User: An arginine on a helix, beside a strand, marks this site on the target, an HTH AsnC-type domain-containing protein. The binder is a nanobody, and both chains are numbered sequentially, without an antibody scheme.

Target: MGLSEAAVRQRVQKLLDQGVMQIVAVTDPLTVGFRRQAMVGINVEGDLDPVADALTAMAECEYVVMTAGSFDLMVEIVCEDDDHLLDVINKRIRTLPGVRSTESFVYLKLKKQTYMWGTR

Starting nanobody: QVQLVESGGGLVQSGDSLRLSCTASGRTDIINVMGWYRQAPGKRRELVADISDEGEIKYADSVKGRFTISRDNTKDTVYLQMNSLKPEDTAVYYCNASNEITLNSYWGKGTQVTVSS

Modelled complex:
């Protein structure tokens, strides 16, 4: 680099102070001790909102998305181990009132995970 | 991918028997557990009984000795024989088909069982 480390830090700090840049930490759940991650596709009979609200209240649910496609809802869950994953899917998600079917996509390897952050 | 059709519900008196059946169609090769859940008004849906394709059976404590689950794998059909019915057994009974490895789960529309005193 043509700049000292200190000069780079000062330039970065000025951008942060001006609100032009944000620095965020993004973690890989599998790296920080969550050994199981899955996407669950859900079809619902009736109103989606009560099901989506129940899912949103669950600590294990990282994303709850209403979709237009083969599933009415898609939910990303993060669990500590296989027993936790089984409990969440089998005892909590699939038995929610209104759930007609669930299909699970257990993650094997996370190839890319990117979060976009910014002002809009 | 899997459709379930229940039959056999109805209105009976305390002490009577009913037999429920549920037939699966579609991708039945992906299903290894079939069973029955029930839901009374204001209560959560609860397991009544299930049976695996290898014959492993589970019953809820409240129905042991009174209900019998059986399965005909050649017809993809599960049966629930309900004897000595009580008013507490009144509920909508739902058929469930699932796979223990893939965790996929499919529900029927349910059949009403009403037990009068």
């Amino acid at each position: 680099m043509g700049l000292s480390e200190a000069a780079v830090r000062q330039r970065v700090q000025k951008l942060l102070d001006q609100g032009v840049m944000q620095i965020v930490a993004v973690t890989d759940p599998l790296t920080v001790g969550f050994r199981r991650q899955a996407m669950v596709g859900i079809n619902v009979e009736g109103d989606l909102d009560p099901v989506a609200d129940a899912l949103t209240a669950m600590a294990e649910c990282e994303y709850v998305v209403m979709t237009a496609g083969s599933f009415d809802l898609m939910v990303e869950i993060v669990c500590e181990d296989d027993d936790h994953l089984l409990d969440v899917i089998n005892k909590r998600i699939r038995t929610l009132p209104g759930v007609r079917s669930t299909e699970s996509f257990v993650y094997l390897k996370l190839k890319k995970q990117t979060y976009m952050w910014g002002t809009r | 991918q899997v459709q379930l059709v229940e039959s056999g519900g109805g209105l009976v008196q305390s002490g009577d028997s009913l037999r429920l059946s549920c037939t699966a169609s579609g991708r039945t090769d992906i299903i290894n557990v079939m069973g029955w859940y029930r839901q009374a008004p204001g209560k959560r849906r609860e397991l009544v009984a299930d049976i695996s394709d290898e014959g492993e059976i589970k019953y809820a404590d409240s129905v042991k000795g009174r209900f019998t689950i059986s399965r005909d794998n050649t017809k993809d059909t599960v049966y629930l024989q309900m004897n000595s019915l009580k008013p507490e057994d009144t509920a909508v009974y739902y058929c469930n088909a699932s796979n223990e490895i893939t965790l996929n789960s499919y529900w029927g529309k349910g059949t009403q069982v009403t037990v009068s005193s």

How do they meet?

Advisor: Every structure and binding outcome here is computed, not measured. The binder's CDR3 loop runs along the target's strand from Arg100 to Ser104 and sets its Leu103 against the target's helix. Binder framework residues Tyr37 and Trp107 hydrogen-bond to that arginine, Arg94.

User: Does the binder with p.Ser98Ala/p.Tyr106His bind more tightly or more loosely than the start?

Advisor: More loosely, by prediction. Binder Ser98 only grazes target Arg94, while Tyr106 rests on target Ser101 and hydrogen-bonds to Glu103. The variant has no reliable pose, and this round cannot separate the two replacements.

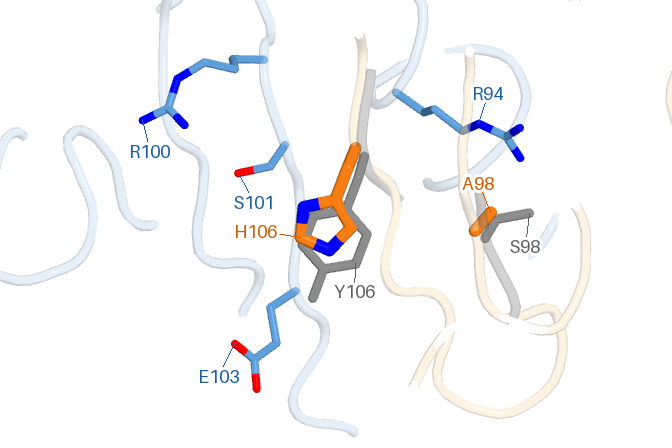
Replacements p.Ser98Ala/p.Tyr106His near target Arg94, Ser101 and Glu103, with old side chains gray, new ones orange and target residues blue. In every panel, a dashed line is a polar contact in that particular model; the text counts only contacts that most of the models share.

User: How would you describe the impact of p.Asn96Ile/p.Thr102Arg?

Advisor: Negligible, in the prediction, so the start stays. Binder Ile96 packs against target Arg94, which Asn96 hardly reaches, and hydrogen bonds appear elsewhere. Binder position 102 goes from brushing target Ser104 to pressing a positive charge against Arg94. Packing and repulsion may cancel.

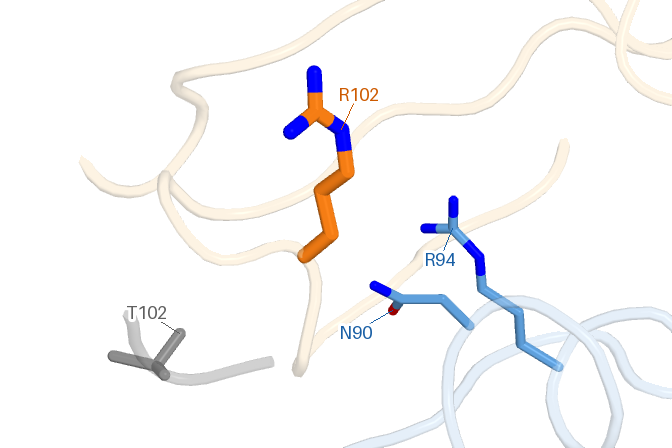
Replacement p.Thr102Arg near target Asn90 and Arg94, with the old binder laid onto the new pose.

User: Does p.Tyr106His alone weaken binding?

Advisor: Yes, it is predicted to, and no dependable pose emerges. The shorter histidine probably cannot both cover target Ser101 and reach Glu103 as tyrosine does.

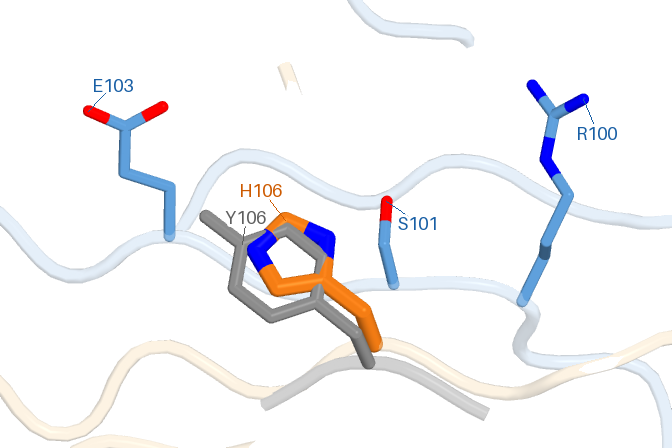
Replacement p.Tyr106His beside target Arg100, Ser101 and Glu103.

User: Quick check on p.Tyr106Arg: gain, loss or wash?

Advisor: A predicted loss. Arginine could in principle pair with target Glu103, but the variant cannot be placed confidently. Tyrosine's ring and hydroxyl seem to suit this strand better than a flexible positive charge.

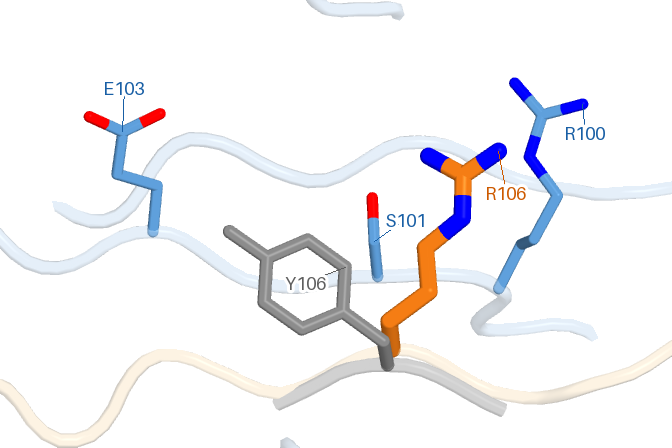
Replacement p.Tyr106Arg beside target Arg100, Ser101 and Glu103.

User: Is p.Leu103Arg/p.Ser105Phe worse at binding than the best design so far?

Advisor: Yes, it is modelled as worse, with its pose uncertain. Binder Leu103 lies on target Leu86 and Ile89, a greasy patch ill suited to charge. Binder Ser105 sits against Arg94 and pairs backbones with target Thr102, where a ring might crowd. Either replacement could be responsible.

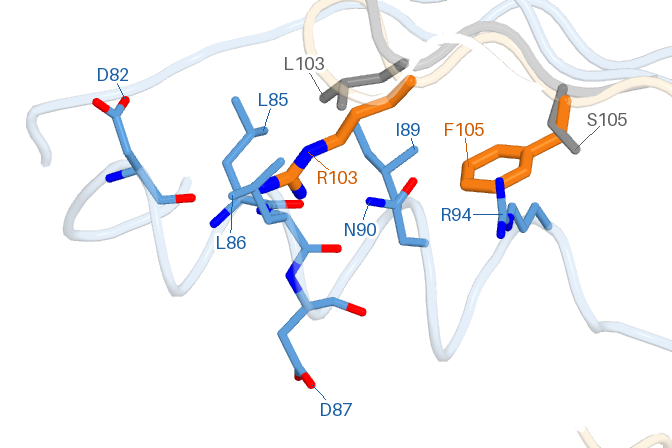
Replacements p.Leu103Arg/p.Ser105Phe, laid onto the earlier pose, near target Leu86, Ile89 and Arg94.

User: Does p.Ser98Ala alone bind more tightly or more loosely?

Advisor: Neither; it is expected to bind about as well and is not kept. Alanine, like serine, just skims target Arg94. Binder Asn96 and Ser105 gain hydrogen bonds to that arginine without evident benefit.

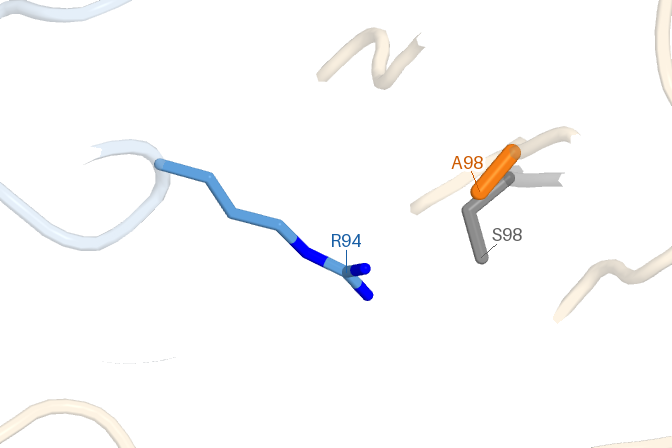
Replacement p.Ser98Ala beside target Arg94.

User: What is the impact of p.Leu103Arg/p.Tyr106Trp?

Advisor: Negative, the prediction says, with no trustworthy pose. The binder gives up both the leucine on the target's hydrophobic patch and the tyrosine hydroxyl that reaches Glu103, so blame cannot be assigned.

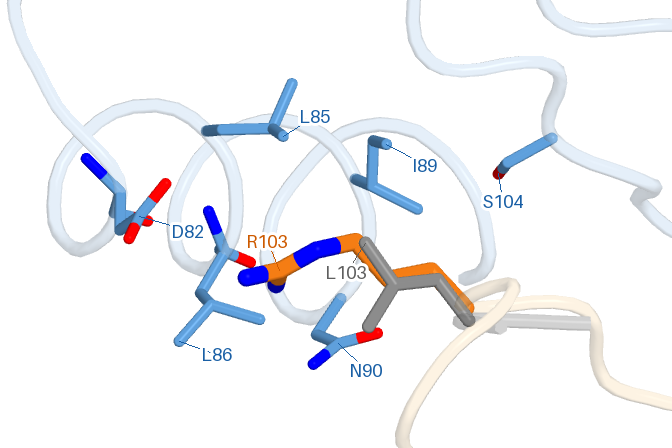
Replacement p.Leu103Arg, laid onto the earlier pose, near target Leu85, Leu86 and Ile89.

User: Does p.Ser98Asn/p.Leu103Tyr weaken binding?

Advisor: Yes, as modelled, and the pose is unresolved. Binder Ser98 has little contact to lose, so a bulky, polar-tipped tyrosine against target Leu86 and Ile89 is the likelier cause, though it is not tested alone.

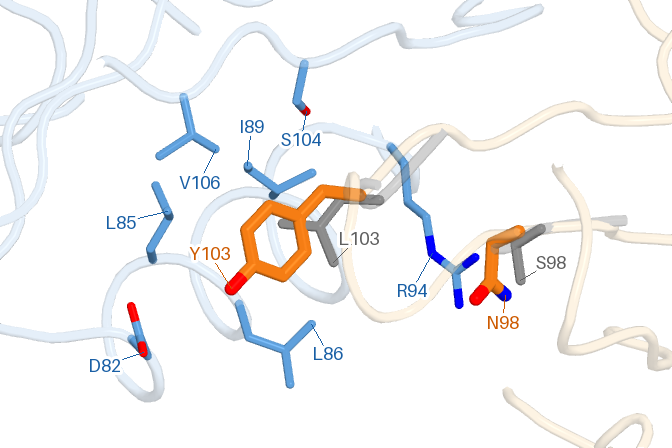
Replacements p.Ser98Asn/p.Leu103Tyr near target Leu86, Ile89 and Arg94.

User: And p.Asn96Ile alone: gain, loss or wash?

Advisor: A large predicted gain, making this the best design so far. Where asparagine scarcely meets target Arg94, isoleucine packs against it, plausibly using the hydrocarbon stretch of arginine's side chain. Binder Leu103 gains a backbone hydrogen bond to target Ser104, and binder Ser105 a hydrogen bond to target Thr102. This suggests that p.Thr102Arg masks the benefit in round two.

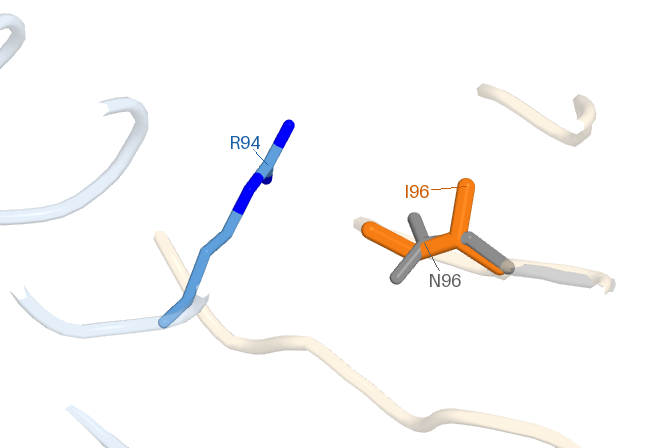
Replacement p.Asn96Ile beside target Arg94.

User: Is p.Glu54Gly/p.Ser105Asp worse than this Ile96 design?

Advisor: Yes, far worse by prediction, with no credible pose. Binder Glu54, in CDR2, has no lasting target contact, whereas Ser105 bonds to target Thr102 through backbone and side chain. Aspartate lacks serine's hydroxyl donor, which may matter, although glycine could also unsettle CDR2.

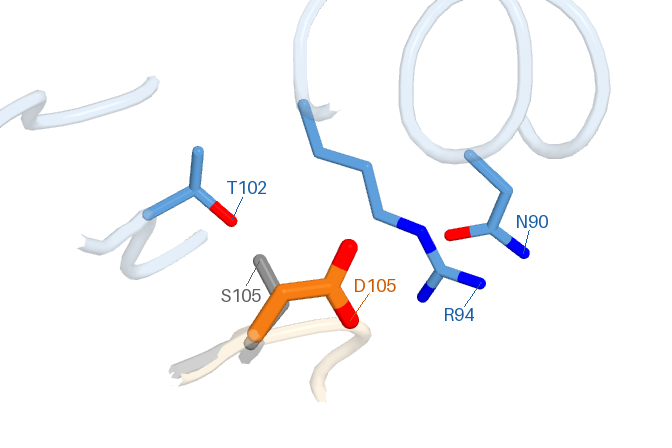
Replacement p.Ser105Asp, laid onto the earlier pose, near target Asn90, Arg94 and Thr102.

User: Does p.Asn104Lys bind more tightly or more loosely?

Advisor: Much more loosely, in the model. Binder Asn104 lies against target Glu103 and hydrogen-bonds to the backbone of target Ser104. Lysine yields no convincing pose despite the nearby acid, so a short amide fitted to the backbone appears to matter more than opposite charge.

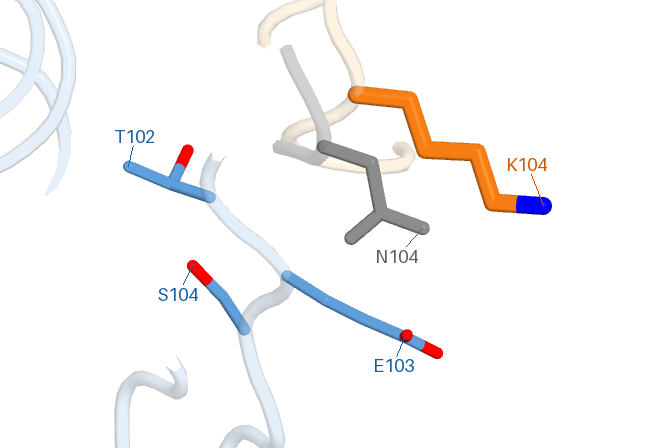
Replacement p.Asn104Lys beside target Thr102, Glu103 and Ser104.

User: How would you describe the impact of p.Ser98Asp?

Advisor: Negative, as computed. Aspartate turns a glancing contact with target Arg94 into a salt bridge, but binder Ser105 trades a hydrogen bond with target Thr102 for one with Arg94. Loosening the hold on the strand may cost more than the bridge earns.

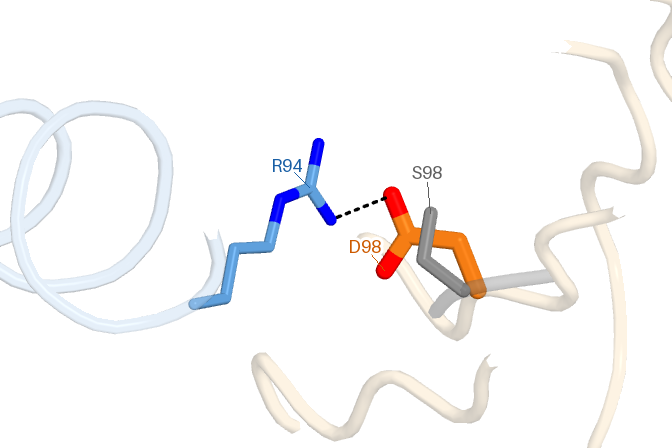
Replacement p.Ser98Asp beside target Arg94.

User: Does p.Ser98Ala/p.Leu103Met weaken binding?

Advisor: No, it is predicted to strengthen it, and both replacements join Ile96 in the best design so far. Binder Met103 keeps leucine's contacts with target Leu85, Leu86, Ile89 and Ser104, and also reaches Asn90. Binder Glu100 now hydrogen-bonds to Asn90 and forms a salt bridge with Arg94. Ala98 remains peripheral and is neutral in the starting design, so flexible methionine is the likelier contributor, but it is not isolated.

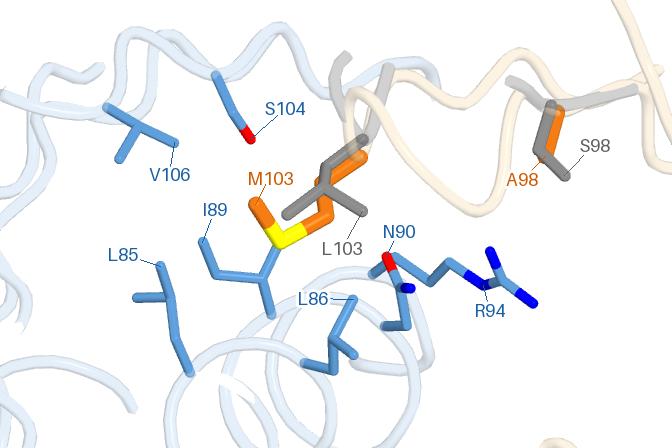
Replacements p.Ser98Ala/p.Leu103Met near target Leu85, Leu86, Ile89, Asn90 and Arg94.

User: Gain, loss or wash for p.Met103Pro/p.Asn104Thr?

Advisor: A large predicted loss, with no firm pose. Proline lacks methionine's reach toward the target's helix and has no backbone NH to offer the strand. Threonine removes the amide that bonds to target Ser104. Either could be costly.

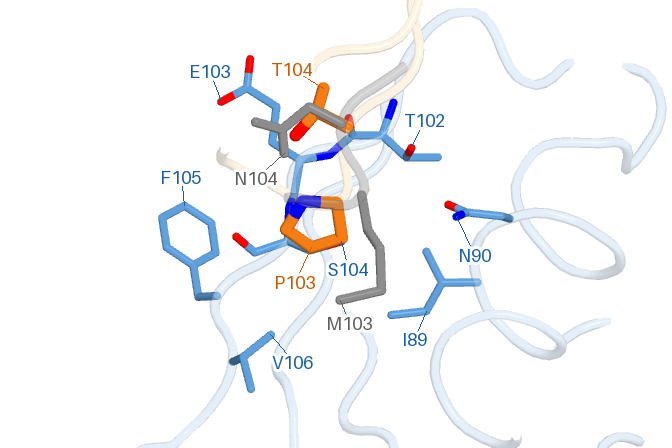
Replacements p.Met103Pro/p.Asn104Thr, laid onto the earlier pose, near target Ile89, Glu103 and Ser104.

User: Is p.Thr102Asn/p.Tyr106Ser worse than the best design so far?

Advisor: Yes, it is predicted to be much worse, and its placement is uncertain. Binder Thr102 only brushes target Ser104, while Tyr106 covers Ser101 and Glu103. Serine keeps a hydroxyl but loses the ring and its reach, making it the stronger suspect of the pair.

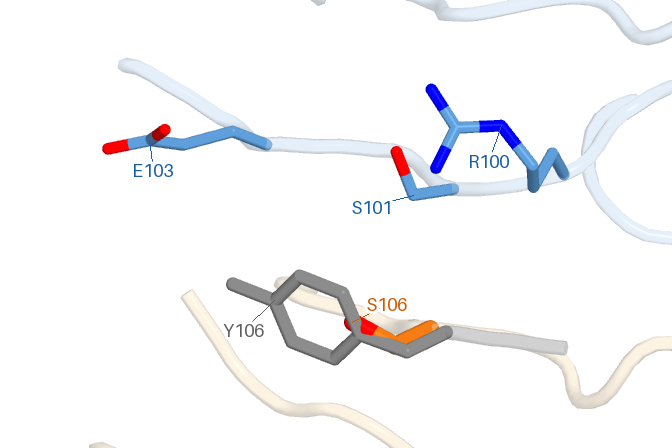
Replacement p.Tyr106Ser beside target Arg100, Ser101 and Glu103.

User: Does p.Met103Trp bind more tightly or more loosely?

Advisor: Far more loosely, by prediction. Tryptophan keeps the contacts with target Leu85, Leu86, Ile89 and Ser104, but exchanges Asn90 for Val106. Binder Glu100 loses its bonds to Asn90 and Arg94, suggesting that the rigid ring shifts the loop.

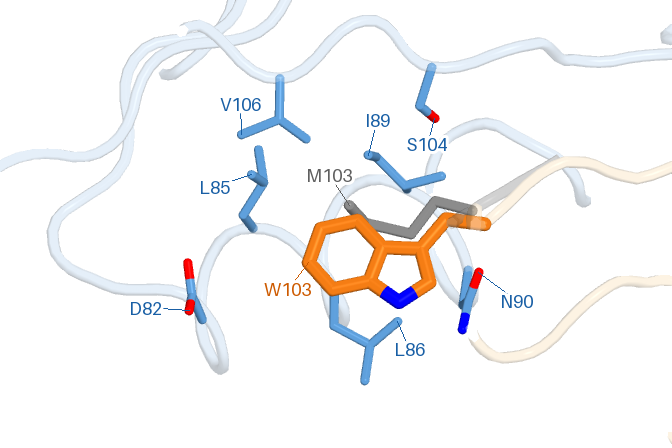
Replacement p.Met103Trp near target Leu85, Leu86, Ile89, Asn90 and Val106.

User: Which design is best overall?

Advisor: The one carrying p.Asn96Ile/p.Ser98Ala/p.Leu103Met. It is predicted to bind far better than the start, with moderate confidence in the interface.

Final nanobody: QVQLVESGGGLVQSGDSLRLSCTASGRTDIINVMGWYRQAPGKRRELVADISDEGEIKYADSVKGRFTISRDNTKDTVYLQMNSLKPEDTAVYYCIAANEITMNSYWGKGTQVTVSS

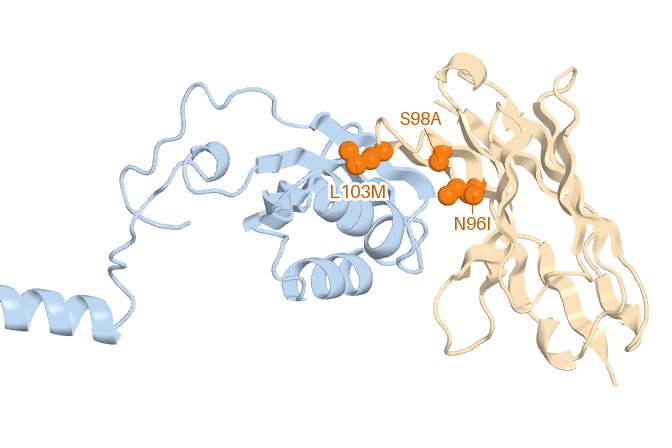
The final complex, with the target pale blue, the binder pale orange and side chains that differ from the start as orange spheres.

User: What does this target want from a binder?

Advisor: The predictions favor surrounding target Arg94, with hydrophobic packing from binder Ile96, hydrogen bonds from Tyr37 and Trp107, and a salt bridge from Glu100. On the patch formed by target Leu85, Leu86 and Ile89, they favor a medium-sized, nonaromatic hydrophobic residue at binder position 103, methionine in the best design. Along the target's strand, they favor the binder's short amide at Asn104, small hydroxyl at Ser105 and hydrogen-bonding ring at Tyr106.

They disfavor tryptophan at binder position 103, lysine at 104, and histidine or arginine at 106. Arginine at 102 also looks harmful, and position 98 seems best left small and neutral. A charge chosen merely to complement a nearby target residue is no guarantee of better predicted binding.